The binder covered a surface of an actinomycete GNAT-family acetyltransferase formed mainly by a helix rich in charged and polar side chains, a short helical turn bearing arginine and tryptophan, and a loop containing proline, serine and tryptophan. All structures and outcomes described here were computed rather than measured, so real binding may differ.

Target sequence: MSVDVRLHHHDADQARRIVDELVSLYLAVYPDGGEFHSEDRYRRQLGGHMQAPGWELVTATAKGELVGYAYGFPLSAQTRWWSGIQQPVPAGFTQESGTRTFALSELLVRPSWQHRGIGRALHHELLGTRAEERSTLLADPDNFVAQAAYRSWGWRKITKLQPSWNGAPLYDVLTRPGGQLRSG

The starting design, a 69-residue minibinder, served as the first baseline: MRRYTDKELREKLEEYLREVFPSVDGFSDEEMEEAVNKAEKIKWRNGMPPGFELTEEEKREFEEWLRRR

Backbone model:
């Protein structure tokens, strides 16, 4: 008997009905995450990100259970995303208009469901619908599995960035060219 | 730039709000927590919030929220 994994797109209004499930899965991925991965902090972060115009979520479900998700949002002209860059970038790299850069903020798969291609499916489904000129993400340089996956999906490291919060890692900033995937 | 814990950032944000928005001076602890949560949500909408201060646009949005609450 095969298990069907179904992907669904949500805007912020639709996602409000499942925030508790999103939070529950986040905590399952980071069970000993300390203050940086705390429930309270994630709820505030998610709630704030969901207010960004163009926020989009893709969920993966199997037999009615949430097994993974990815979400992101376009960077506005007022974005704080680029604060904390640690290495020089080309002139104009951080300028934003609301249509230039889609920030992939979370990509999570329930631990018991990992290594089955679900992360790749979520990534492709979310970014395949985006029209921005590029996408960006922050990657932990010590997460070698994720780094290898991102590189195989066309992401390249451009700089480093450290958020101001205590316990925040020094991230690699990755970008991926925007490009219309040919839809079939 | 000085790095703060989540608790320290929220405490600094509260101090900032009291300094900038006189109408919060009479808030209960619960009302002040709601205000801090709202200010933080505005900052998170703009991505990764560095520090505790609000931009001029964010101040305008927060002040509008204060008037409507």
């Amino acid at each position: 008997m095969s298990v069907d994994v179904r992907l669904h797109h949500h805007d912020a209004d639709q996602a409000r009905r499942i925030v508790d499930e999103l939070v529950s899965l986040y905590l399952a991925v980071y069970p000993d995450g300390g203050e940086f991965h705390s429930e309270d902090r994630y709820r505030r972060q998610l709630g704030g990100h969901m207010q960004a115009p163009g926020w989009e979520l893709v969920t993966a479900t199997a037999k009615g259970e949430l097994v993974g998700y990815a979400y992101g949002f376009p960077l506005s002209a007022q974005t704080r995303w680029w604060s904390g860059i640690q290495q020089p970038v080309p002139a104009g790299f951080t300028q934003e208009s609301g249509t230039r850069t889609f920030a992939l903020s979370e990509l999570l798969v329930r631990p018991s469901w990992q290594h089955r291609g679900i992360g790749r499916a979520l990534h492709h489904e979310l970014l395949g619908t985006r029209a921005e000129e590029r996408s960006t993400l922050l990657a932990d340089p010590d997460n070698f599995v994720a780094q290898a996956a991102y590189r195989s999906w066309g992401w390249r490291k451009i700089t480093k960035l450290q958020p101001s919060w205590n316990g925040a890692p020094l991230y690699d900033v990755l970008t991926r060219p925007g490009g219309q995937l040919r839809s079939g | 730039m000085r790095r703060y814990t989540d608790k320290e950032l929220r405490e600094k944000l509260e101090e900032y709000l009291r300094e900038v928005f006189p109408s919060v001076d009479g808030f209960s602890d619960e009302e002040m927590e709601e205000a801090v949560n709202k200010a933080e949500k505005i900052k998170w909408r703009n991505g990764m919030p560095p520090g505790f201060e609000l931009t001029e646009e964010e101040k305008r949005e927060f002040e509008e929220w204060l008037r409507r609450r």

## Candidate 1: K41L

K41L, in the binder's second helix, was predicted to strengthen binding and entered the baseline. Leucine rested against target Gln51, as lysine had, so the benefit may have come from making that contact without a charged group to desolvate. Elsewhere, binder Arg3 traded a hydrogen bond with the backbone of target Trp165 for one with Gln162, and binder Asp6 lost its close approach to the similarly charged target Glu35.

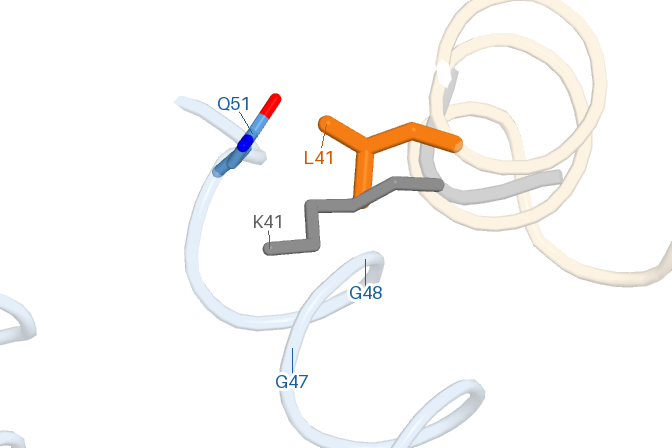
K41L beside target Gly47, Gly48 and Gln51, with the old side chain gray, the new one orange and target residues blue. Here and below, any dashes link polar atoms that lie close in one sampled model; the text goes by what most predictions agree on, which may be fewer bonds.

## Candidate 2: R45S

R45S, a turn further along, was predicted to weaken binding greatly and was dropped. Binder Arg45 had lain against target Gln51 and Ala52, whereas the serine variant could not be placed with confidence. Serine was probably too short to replace the packing supplied by arginine's long side chain.

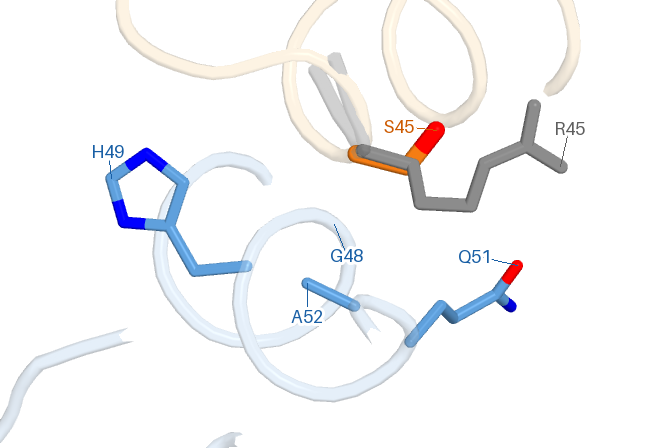
R45S near target Gly48, His49, Gln51 and Ala52.

## Candidate 3: T5V

Predicted binding weakened with T5V, just before the binder's first helix, so threonine stayed. It had touched target Asn166, and the variant's binding mode was uncertain. Valine is similar in size but lacks the hydroxyl with which threonine can cap a helix, so the cost may have arisen within the binder.

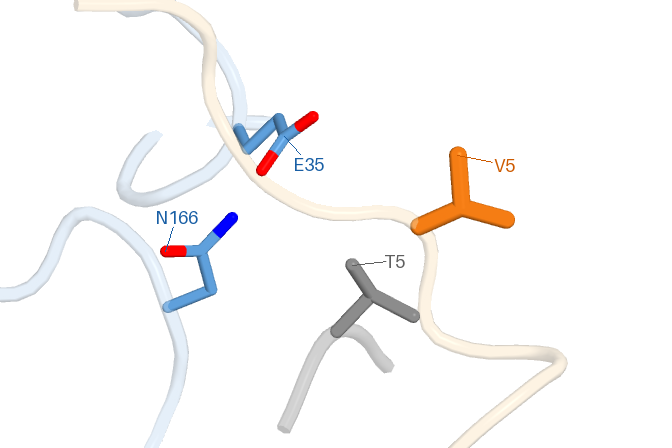
T5V, laid onto the earlier design's pose, near target Glu35 and Asn166.

## Candidate 4: D6S

At the start of the first helix, D6S was predicted to weaken binding and was set aside. Binder Asp6 had formed salt bridges with target Arg41 and Arg44, despite lying near the negatively charged Asp40. Serine offered only a hydrogen bond from its backbone to target Glu35, while binder Leu41 gained contact with target Gly47. Losing the salt bridges apparently outweighed any relief from repulsion.

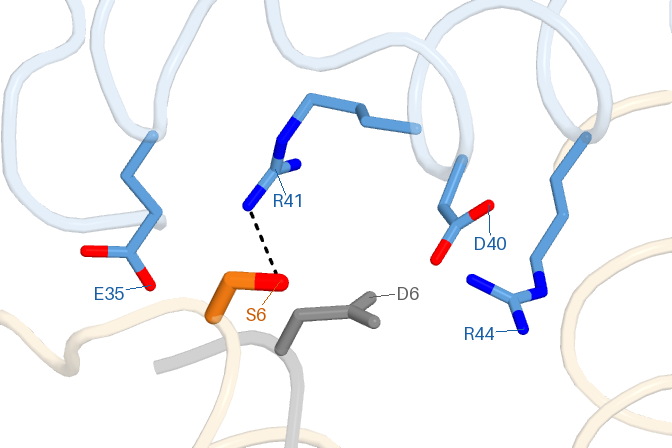
D6S among target Glu35, Asp40, Arg41 and Arg44.

## Candidate 5: W44L

The second-helix mutation W44L sharply weakened predicted binding, leaving the baseline unchanged. Binder Trp44 had spanned target Arg44, Gln45, Gly48 and His49 on the helix and Trp165 on the loop. No reliable arrangement emerged with leucine, which is also hydrophobic but presumably could not cover the same area as the broad indole ring.

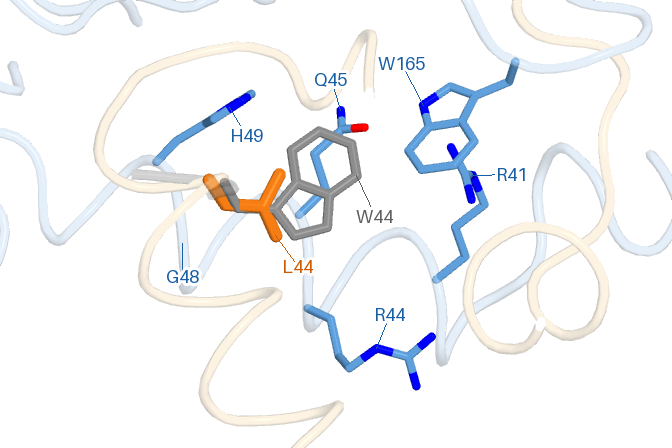
W44L with target Arg41, Arg44, Gln45, Gly48, His49 and Trp165.

## Candidate 6: E58R

E58R, a charge reversal in the third helix, was predicted to weaken binding and was not kept. Binder Glu58 had made a salt bridge with target Arg80. The variant's placement was uncertain, but arginine would be expected to turn that attraction into repulsion.

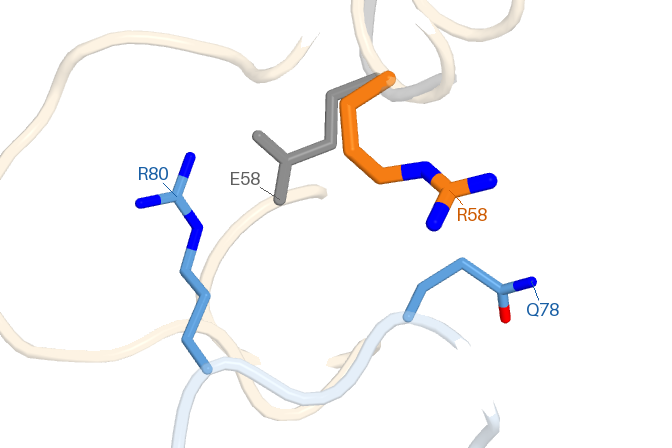
E58R, superimposed on the earlier design's pose, near target Gln78 and Arg80.

## Candidate 7: E40G

A large loss of predicted binding followed E40G in the second helix, and glutamate was retained. Binder Glu40 had both leaned on target Arg44 and paired with its charge. The glycine variant had no convincing modelled complex. It removed the side chain responsible for those interactions, and its flexibility may also have loosened the helix.

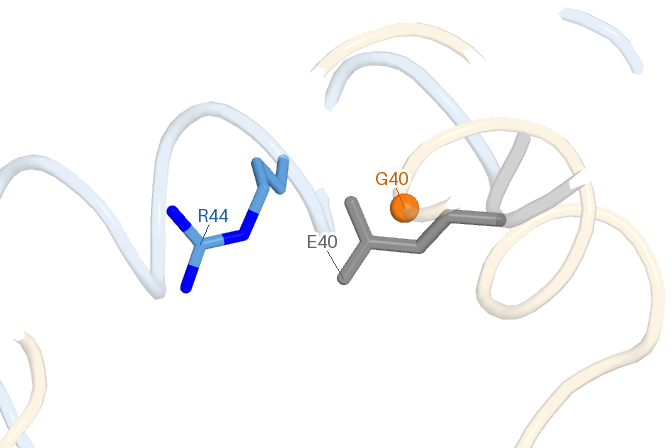
E40G opposite target Arg44.

## Candidate 8: N46Q

N46Q, at the end of the second helix, was predicted to weaken binding and was discarded. Glutamine preserved asparagine's packing against target Gln78 and Arg80, along with the hydrogen bonds from its backbone to Thr79 and Arg80. It even added a hydrogen bond to target Ser76 and packing against Thr79. However, binder Met48 lost contact with target Trp165, and the backbone of binder Pro49 lost its hydrogen bond to target Ser164. The longer side chain may have gained local contacts at the expense of the following loop.

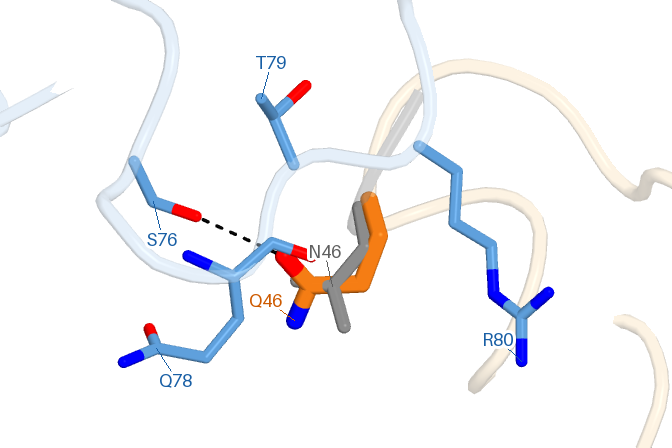
N46Q alongside target Ser76, Gln78, Thr79 and Arg80.

## Candidate 9: L41Q

With L41Q in the second helix, predicted binding weakened, so leucine remained. It had sat against target Gln51, and the glutamine variant could not be positioned reliably. Because leucine outperformed both charged lysine and neutral glutamine, this position seemed to favor a nonpolar side chain, beyond merely an uncharged one.

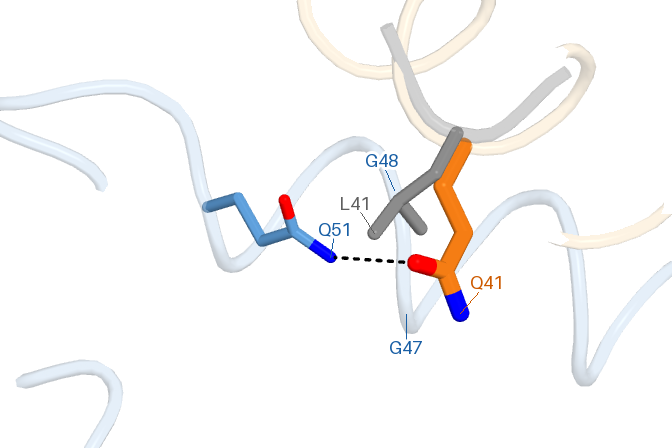
L41Q beside target Gly47, Gly48 and Gln51.

## Candidate 10: R3F

R3F, in the binder's N-terminal loop, was predicted to weaken binding substantially and went no further. Binder Arg3 had hydrogen-bonded to target Gln162 and lain along Gln162 and Ser164. With phenylalanine the complex was poorly defined. A rigid ring lacking hydrogen-bond donors was probably ill suited to these polar partners.

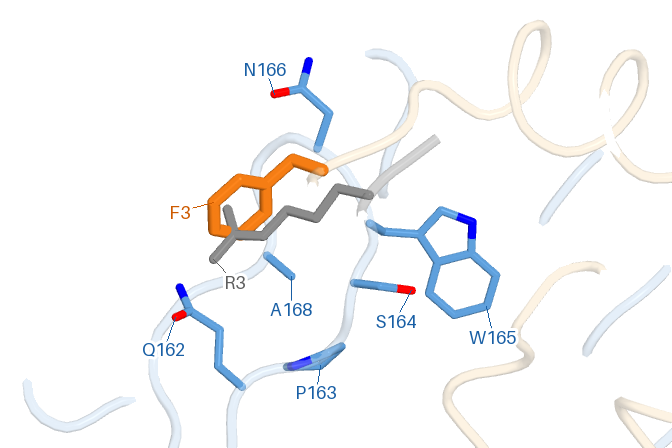
R3F near target Gln162, Pro163, Ser164, Trp165, Asn166 and Ala168.

## Candidate 11: L54A

L54A, in the loop before the third helix, weakened predicted binding and was not adopted. Binder Leu54 had only grazed target Arg80, and the alanine variant gave no dependable placement, so the contacts did not explain the result. Leucine may have supported the binder's own fold.

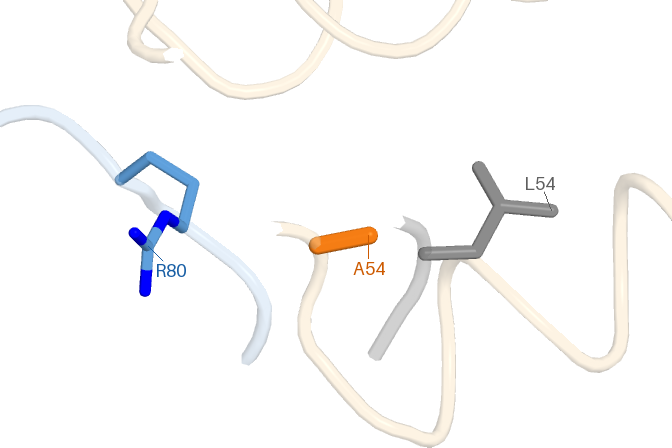
L54A near target Arg80.

## Candidate 12: K43M

K43M, in the second helix, was predicted to strengthen binding and joined K41L in the baseline. Binder Lys43 had pressed against target Arg80, bringing positive charges together. Methionine kept the packing without the repulsion, a likely source of the gain. Elsewhere, binder Tyr4 gained a backbone-to-backbone hydrogen bond with target Ser164, and binder Asp6 again approached target Glu35. Hydrogen bonds from binder Arg3 to target Gln162 and from the backbone of binder Gly51 to target Ser164 were lost.

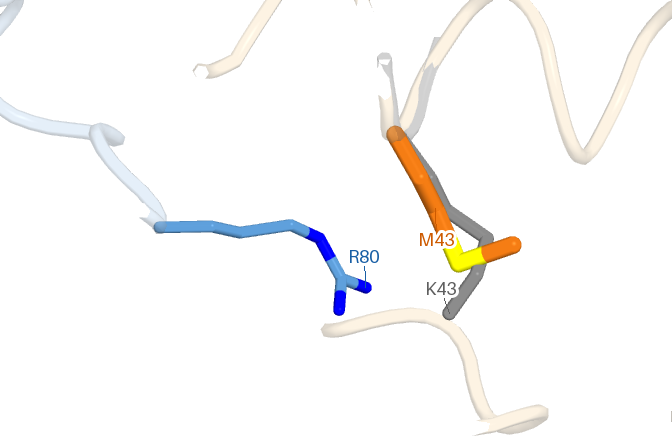
K43M beside target Arg80.

## Candidate 13: P50Q

In the loop after the second helix, P50Q was predicted to strengthen binding greatly and was carried forward. Binder Pro50 had simply rested on target Arg80. Glutamine hydrogen-bonded to that arginine through its backbone, fitted against target Ser83 and Pro163, and used its side chain to hydrogen-bond with both the backbone and side chain of target Ser164. Binder Gly51 also regained its backbone bond to Ser164. Glutamine's reach and amide group probably helped tie the loop to both neighboring parts of the target.

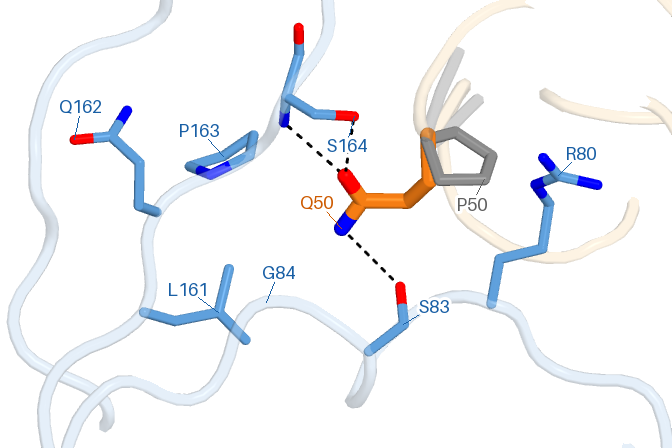
P50Q among target Arg80, Ser83, Gly84 and Leu161 through Ser164.

## Candidate 14: E58R

Repeated on the updated baseline, E58R was predicted to weaken binding severely and was rejected. Binder Glu58 had still been paired with target Arg80, and the arginine variant again lacked a trustworthy placement. Losses in both backgrounds suggested that the third helix benefited from a negative charge here.

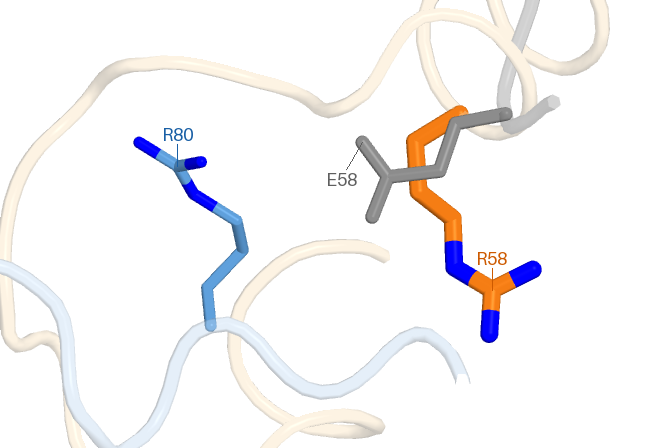
E58R opposite target Arg80.

## Candidate 15: E57N

E57N, in the third helix, left predicted binding essentially unchanged, and the baseline stood. Binder Glu57 had only brushed target Gln78, while asparagine settled more closely against it. Neither the charge nor the closer contact appeared decisive.

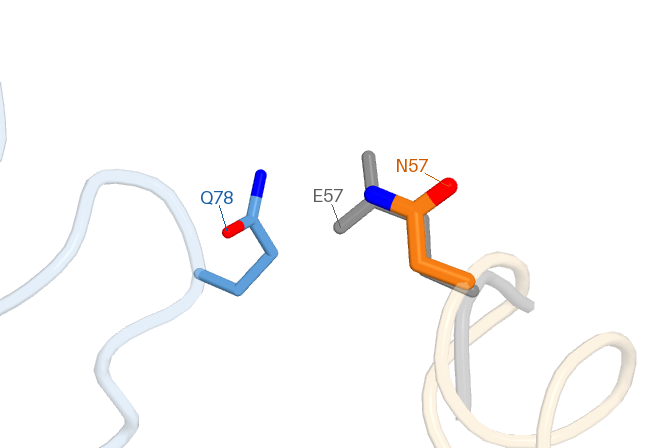
E57N beside target Gln78.

## The resulting design

The best design combined K41L, K43M and P50Q. Its interface was modelled with confidence, and it was predicted to bind far more strongly than the starting design.

Final sequence: MRRYTDKELREKLEEYLREVFPSVDGFSDEEMEEAVNKAELIMWRNGMPQGFELTEEEKREFEEWLRRR

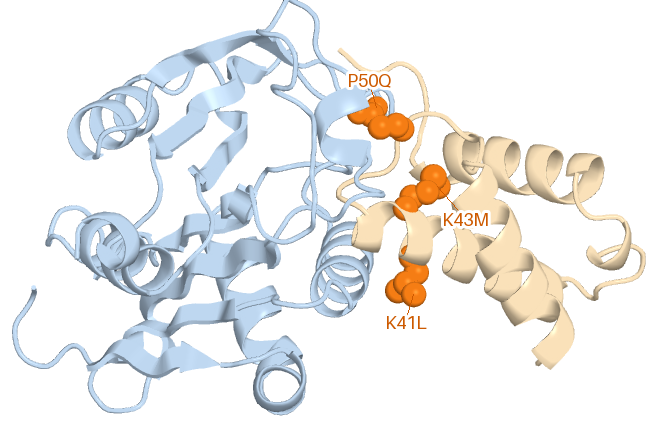
The final complex, with the target pale blue, the binder pale orange and the side chains changed by K41L, K43M and P50Q as orange spheres.

## What the predictions favored

The predictions favored acidic side chains facing the target's arginines: binder Asp6 at target Arg41 and Arg44, binder Glu40 at target Arg44, and binder Glu58 at target Arg80. Along the second helix, they favored the large aromatic Trp44, the long Arg45, and nonpolar residues at positions 41 and 43, against target Gln51 and Arg80 respectively. Glutamine at binder position 50, hydrogen-bonding to target Ser164, gave the largest predicted gain.

The same predictions argued against placing positive charge beside target Arg80, removing salt bridges, or shrinking binder Trp44, Arg45 or even Leu54, which scarcely met the target. Binder Arg3 and Thr5 were preferred to the nonpolar replacements tried, and binder Asn46 to the longer glutamine, despite its extra local contacts.